The target was a transcriptional regulatory protein from Actinomycetes.

Target sequence: MIRVLVVDDQRAVADGHRVLVDRVPGFVTVAVTHNGEDALVRVASGGVDLILLDFGLPGIHGLEVCRQLQQTEAPVDVIAITADRNLVTLRQSVRLGIVGYLLKPFSFAALRQTLERYAAFRVAVAGDRPVDQQEIDAALDRLRERSHTEMPKGMSRETLDDVRHAVAVAPDGLTAAQAAAATDVSRVTARRYLEFLTHSGGCLREPIRGHAGRPEIRYRVRPI

Starting minibinder: MELTEEELKELLEALIKVAAERFGNKEFMESFLYDEEYEDPEEAIDDIMDVIENPEDYKEYFN

Backbone model:
């Protein structure tokens, strides 16, 4: 069992992440903290293998948490959670030795796959035993999967452009279901692209009064 | 390994509990479990996580 510390200043989000992590085989949340200072104290107490760290913390930023962990040589790994698509932030994160990078918005599938890659990486590099070239290449490939595109893993530029176009030609905007129909992808896939566009500033989310029992989100082009 | 449909439904129920305890309106939160528009439980999981992460967009439902 990989022992996880979840760090997020929004308590409901931290609890949601804890619930998600606890349902990935091989992982267990052993603590939840809501700021960087408490996270560092908790790591110093021991019994943490991995930190799922939101970078947008108030007070000390997640990059500073990583820096202090490196300085103390704490025996923990960090997976960063961030909405920031800035290459400077990405470069700094890699220099500080993070082992994973989970870009908001993310699905449960994306979280599970990220954790599964980390578990495989941890096995591949366990102990001081000699490794062969194939093992080295596999470990590096797992790390490299996160590093070199502006796009989140699992997105294609063609689909993004199709979704962007569908939103641009819809005078009243469209829901994820309508975007999915227009671009021939699943509703879940369309929602991921729409949320990416929203985070990037290309779309506005508009919650609309839903039908009985459930709200809907409408996405439309940001007015100039 | 992929989670079974039953494991995914258990996860969804746990997230519904988190949302209901934090934001209220248990009936609204439970609607994510029964909505037939979801083709699989992972869609509902991702949508309830949207409520948890963006409560301002859903505040009219939190009575």
């Amino acid at each position: 069992m990989i022992r996880v510390l979840v760090v997020d200043d929004q308590r409901a989000v931290a609890d949601g992440h804890r619930v998600l992590v606890d349902r990935v085989p091989g992982f267990v949340t052993v603590a939840v903290t809501h700021n960087g200072e408490d996270a560092l104290v908790r790591v110093a107490s021991g019994g943490v293998d991995l930190i799922l760290l939101d970078f947008g913390l108030p007070g000390i930023h997640g990059l500073e948490v990583c820096r202090q962990l490196q300085q103390t040589e704490a025996p923990v790994d960090v997976i960063a959670i961030t909405a920031d698509r800035n290459l400077v932030t990405l470069r700094q994160s890699v220099r500080l030795g993070i082992v994973g990078y989970l870009l908001k918005p993310f699905s449960f599938a994306a979280l599970r796959q990220t954790l599964e890659r980390y578990a495989a990486f941890r096995v591949a590099v366990a102990g001081d035993r000699p490794v062969d070239q194939q093992e080295i290449d596999a470990a590096l490939d797992r790390l490299r999967e996160r590093s070199h595109t502006e796009m989140p893993k699992g997105m294609s530029r063609e689909t993004l452009d199709d979704v962007r176009h569908a939103v641009a030609v819809a005078p009243d905007g469209l829901t994820a279901a309508q975007a999915a129909a227009a671009t021939d992808v699943s509703r879940v896939t369309a929602r991921r692209y729409l949320e990416f566009l929203t985070h990037s500033g290309g779309c506005l989310r508009e919650p609309i009064r839903g039908h009985a029992g459930r709200p809907e989100i409408r996405y439309r082009v940001r007015p100039i | 390994m992929e989670l079974t449909e039953e494991e995914l439904k258990e996860l969804l129920e746990a997230l519904i509990k988190v949302a209901a305890e934090r934001f209220g309106n248990k009936e609204f939160m439970e609607s994510f479990l029964y909505d037939e528009e979801y083709e699989d439980p992972e869609e509902a999981i991702d949508d309830i996580m949207d409520v948890i992460e963006n409560p301002e967009d859903y505040k009219e439902y939190f009575n």

Nothing here was measured; all structures and effects on binding are predictions.

The first design combined L11I and R22E, and computed binding went up. In the binder's first helix, I11 kept leucine's contacts with target R23 and F108 but gave up V19 and L20, while E22 lay against target A12 as arginine had. The contacts did not clearly explain the gain. This design became the parent, on which further substitutions were made.

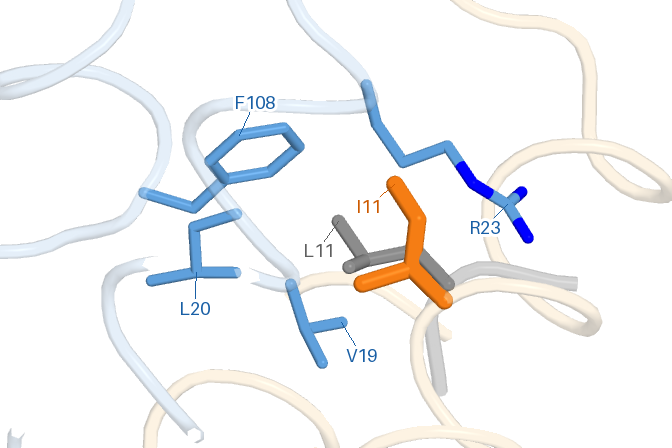
L11I beside target V19, L20, R23 and F108, with the old side chain gray, the new one orange and target residues blue. In every panel, a dashed line is a polar contact in that particular model; the text counts only contacts that most of the models share.

E43F and D47E, both in helix 3, left computed binding about level. F43 extended glutamate's contact with target V188 to A176, R187 and R191, while position 47 traded salt bridges to target R187 and R191 for one to R214. Added packing may have offset lost charge pairing. The parent was kept.

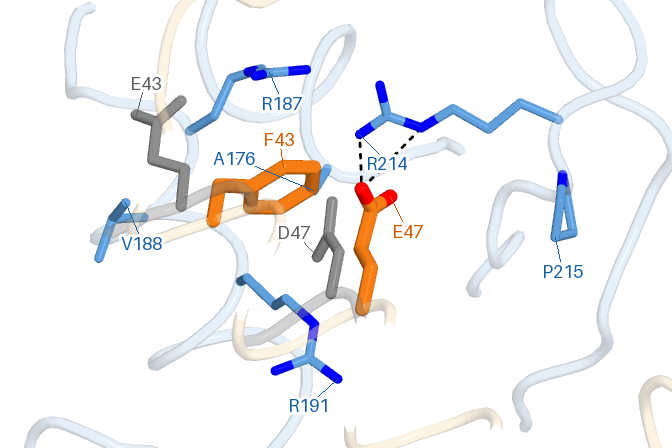
E43F and D47E with target A176, R187, V188, R191 and R214.

Together, F32Q and Y61L were expected to reduce affinity. F32 in helix 2 had rested on target R214, whereas glutamine found no lasting partner; in helix 4, leucine only grazed target P215, where tyrosine had packed. The binder shifted, and its D35 lost a salt bridge to R214. Broad aromatic faces may suit this arginine and proline better.

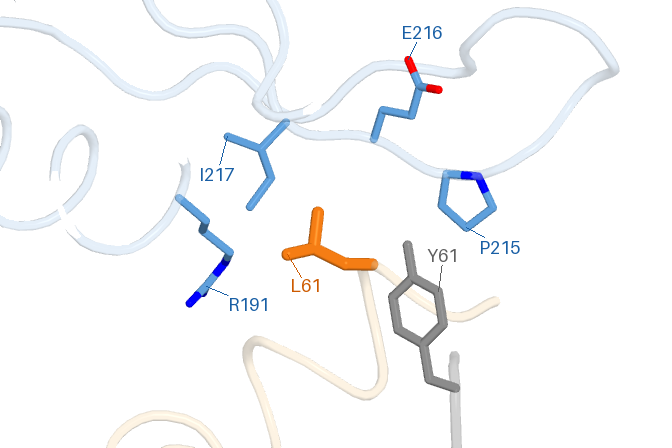
Y61L near target P215, E216 and I217, with the old binder laid onto the new pose.

With E10A and M49T, computed binding fell sharply, and the binder could no longer be placed reliably. E10 in helix 1 had formed a salt bridge with target R23, and M49 in helix 3 had covered target G16 and L20. Alanine carries no charge, and short, branched threonine lacks methionine's reach, so either loss could have been responsible.

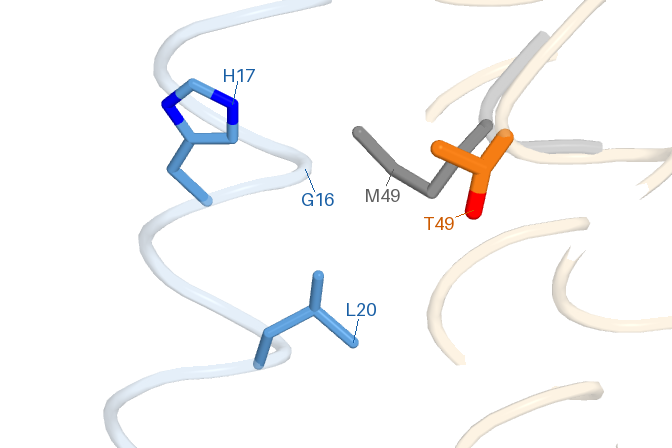
M49T with target G16, H17 and L20.

Computed binding went down with F23G and Y58R. Binder F23 had touched target A12, and Y58 in helix 4 had lain on target P215 and I217; neither replacement held a steady contact. Binder E22 also came near the like charge of target D15. Lost nonpolar packing at either site was a plausible cause.

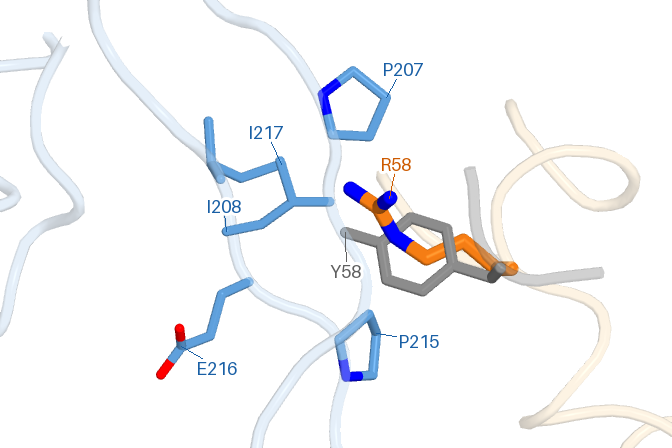
Y58R with target P207, P215 and I217.

D46L paired with Y58N was expected to reduce affinity greatly. No dependable binding arrangement emerged. In the parent, D46 in helix 3 sat against target S107 and hydrogen-bonded to the backbone of F108, which a leucine side chain cannot do. Small, polar asparagine was probably also a poor replacement for the ring on target P215 and I217.

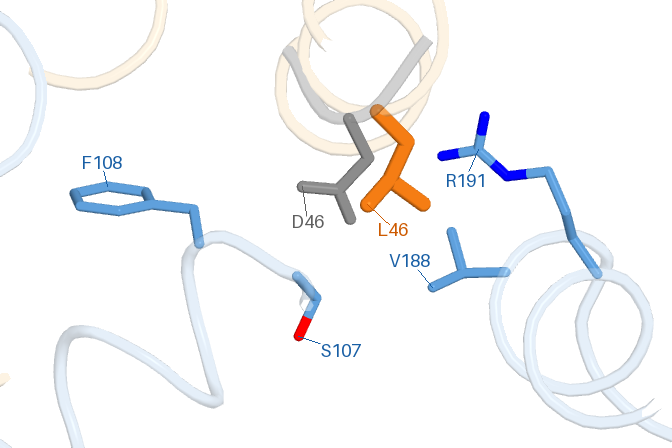
D46L laid onto the parent's pose, with target S107, F108, V188 and R191.

The design carrying E22V and Y58I showed a steep drop in computed binding. V22 still met target A12, while I58 kept target P215 but lost I217, and binder E53 lost a hydrogen bond to target H17. Isoleucine may have been too short, though these modest changes hardly explained so large a drop.

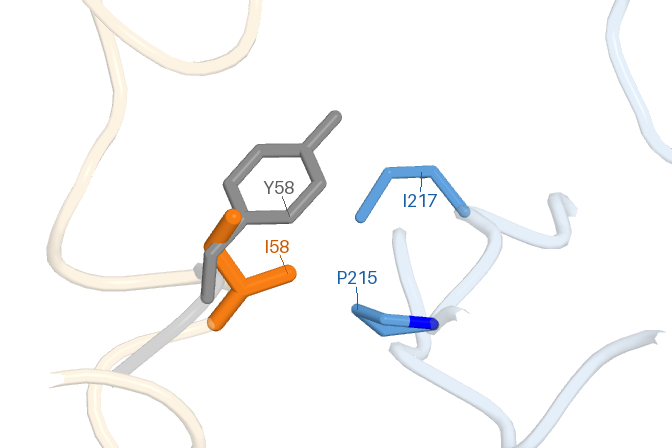
Y58I with target P215 and I217.

Substituting E42F and D46G in helix 3 sent computed binding far down and left the binder's position uncertain. E42 had touched target F108, hydrogen-bonded to the backbone of A109 and paired with R112. With D46 also gone, the acidic anchors for this stretch of target backbone were presumably lost, and glycine may have loosened the helix.

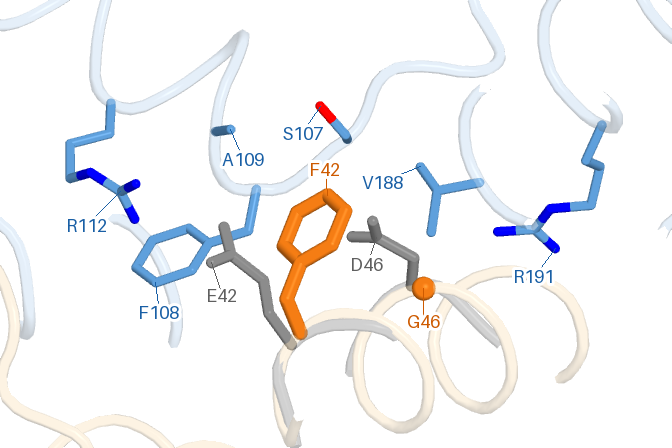
E42F and D46G laid onto the parent's pose, with target S107, F108, A109 and R112.

F23I and Y38F made little difference to predicted affinity, and neither was retained. I23 still packed against target A12, and F38, in a binder loop, still lay on target R214. Neither the ring at position 23 nor the hydroxyl at 38 appeared essential.

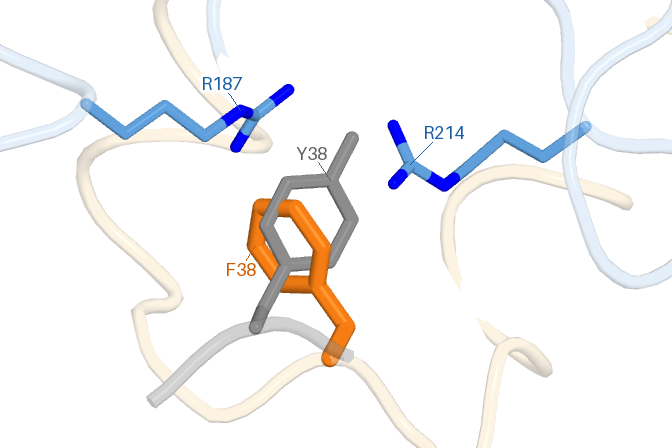
Y38F with target R187 and R214.

L3F and D50F were expected to enhance affinity. In the binder's opening loop, F3 kept leucine's contact with target F108 and also reached R23 and R112. In helix 3, position 50 gave up salt bridges to target R191 and R205 and settled against P105, P207 and P215. Aromatic rings pack well on prolines, which may have outweighed the lost charge pairs, although the substitutions were not tested separately. This design became the parent.

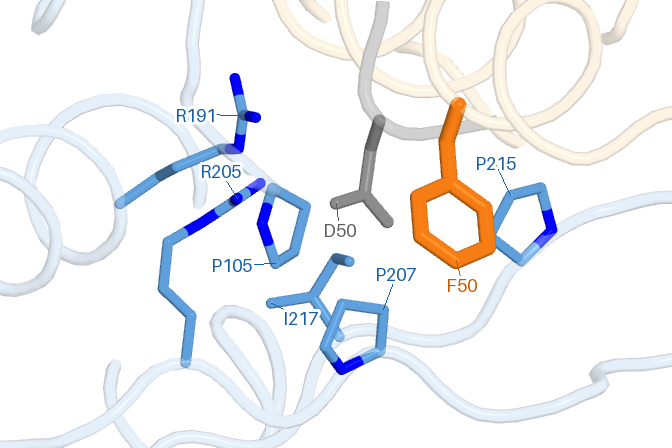
D50F with target P105, R191, R205, P207 and P215.

On the new parent, E43Y and Y58E lowered computed binding. E43 had formed a salt bridge with target R187 and leaned on R191, whereas tyrosine merely brushed the target. The binder shifted, and position 58 left target R209, G213 and P215 to pair with R187 and R191. The new salt bridges apparently did not repay what was lost.

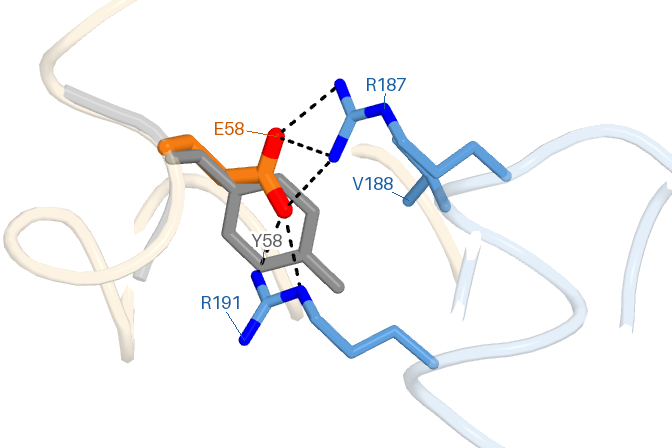
Y58E near target R187, V188 and R191, with the old binder laid onto the new pose.

A reduction in affinity was predicted for D40P with D46E. Binder loop position 40 lost only a glancing contact with target V188. E46 preserved the hydrogen bond to the target F108 backbone but not the salt bridge to R191, and the binder moved. Glutamate's extra length or proline's stiffness may have displaced it.

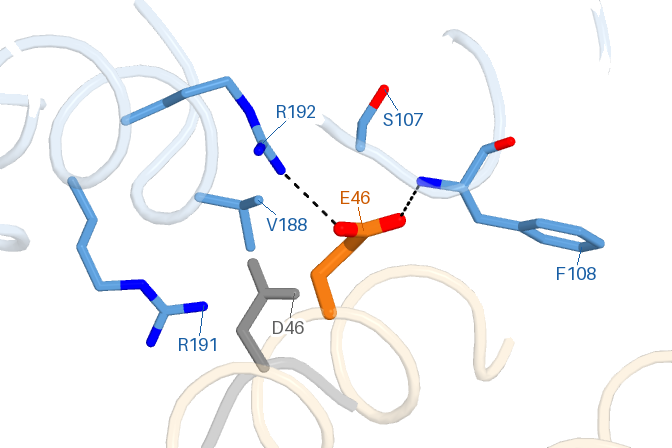
D46E with target S107, F108, V188 and R191.

When E22F and S31Y were introduced, computed binding declined. F22 gained no partner beyond target A12. S31 in helix 2 had hydrogen-bonded to target R214, but tyrosine only skimmed A212 and R214. The binder changed position and its Y38 left R214, suggesting that the larger side chain at 31 fitted poorly.

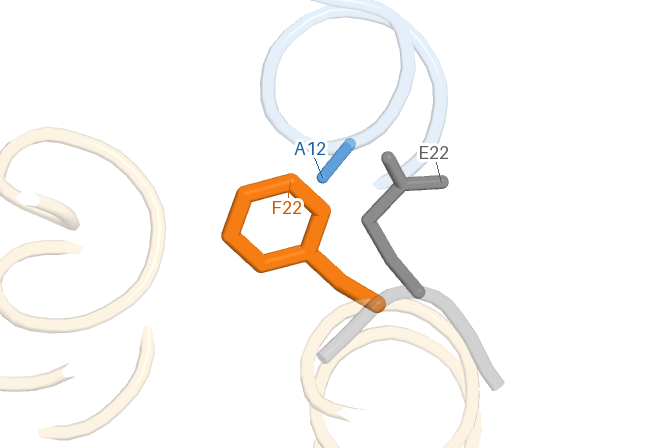
E22F beside target A12, with the old binder laid onto the new pose.

E2D with F23Y left expected affinity essentially unchanged, and the parent stood. Binder position 2 had no persistent target contact with either acid. Y23 met target A12 as phenylalanine and isoleucine had, consistent with a site that accepts several bulky side chains.

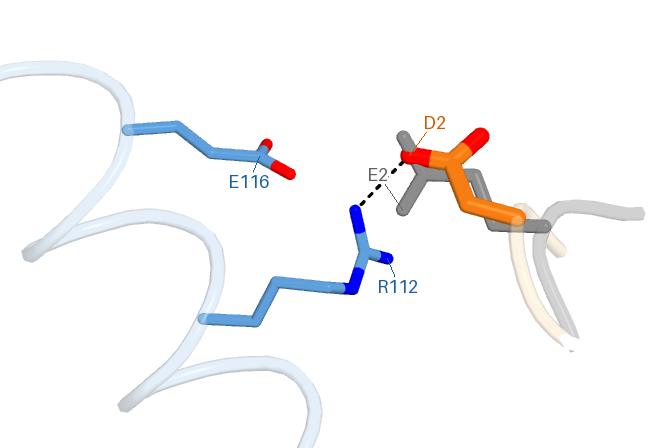
E2D with target R112 and E116.

I11P and D47E were expected to reduce affinity severely. P11 kept target R23 but lost F108, and position 47 moved from target P215 to R191 as the binder shifted. Proline disrupts helices and was the likelier cause, since D47E had been tolerated earlier, albeit with another partner and parent.

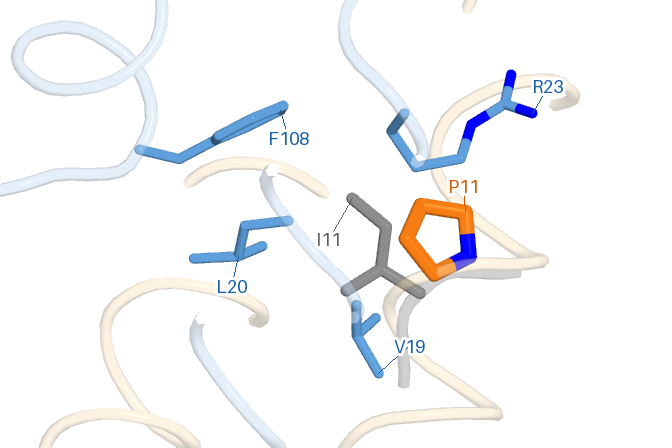
I11P with target V19, L20, R23 and F108.

The best design carried L3F, L11I, R22E and D50F. Its computed binding was far above that of the starting design, and its interface was predicted with confidence.

Final sequence: MEFTEEELKEILEALIKVAAEEFGNKEFMESFLYDEEYEDPEEAIDDIMFVIENPEDYKEYFN

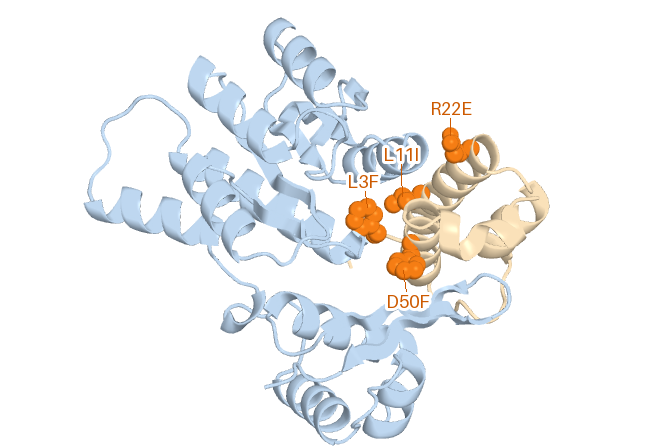
The final complex, with the target pale blue, the binder pale orange and side chains that differ from the start as orange spheres.

Because substitutions came in pairs, preferences at single positions remain inferences. The predictions favored aromatic binder residues around the target's prolines and its R209 to P215 segment: F50 against P105, P207 and P215, supported by F32, Y58 and Y61. Around target F108 they favored nonpolar F3 and I11 together with the short acid D46, which bonded to the backbone. Binder E10, S31, E42 and M49 also seemed worth keeping, while position 23 accepted varied bulky residues and position 38 either aromatic ring tried.

The predictions disfavored designs that replaced binder Y58 or D46, placed proline in helix 1 or glycine in a helix, or put hydrophobic residues at position 22. Although the target surface was rich in arginine, exchanging aromatic packing for salt bridges brought no predicted benefit.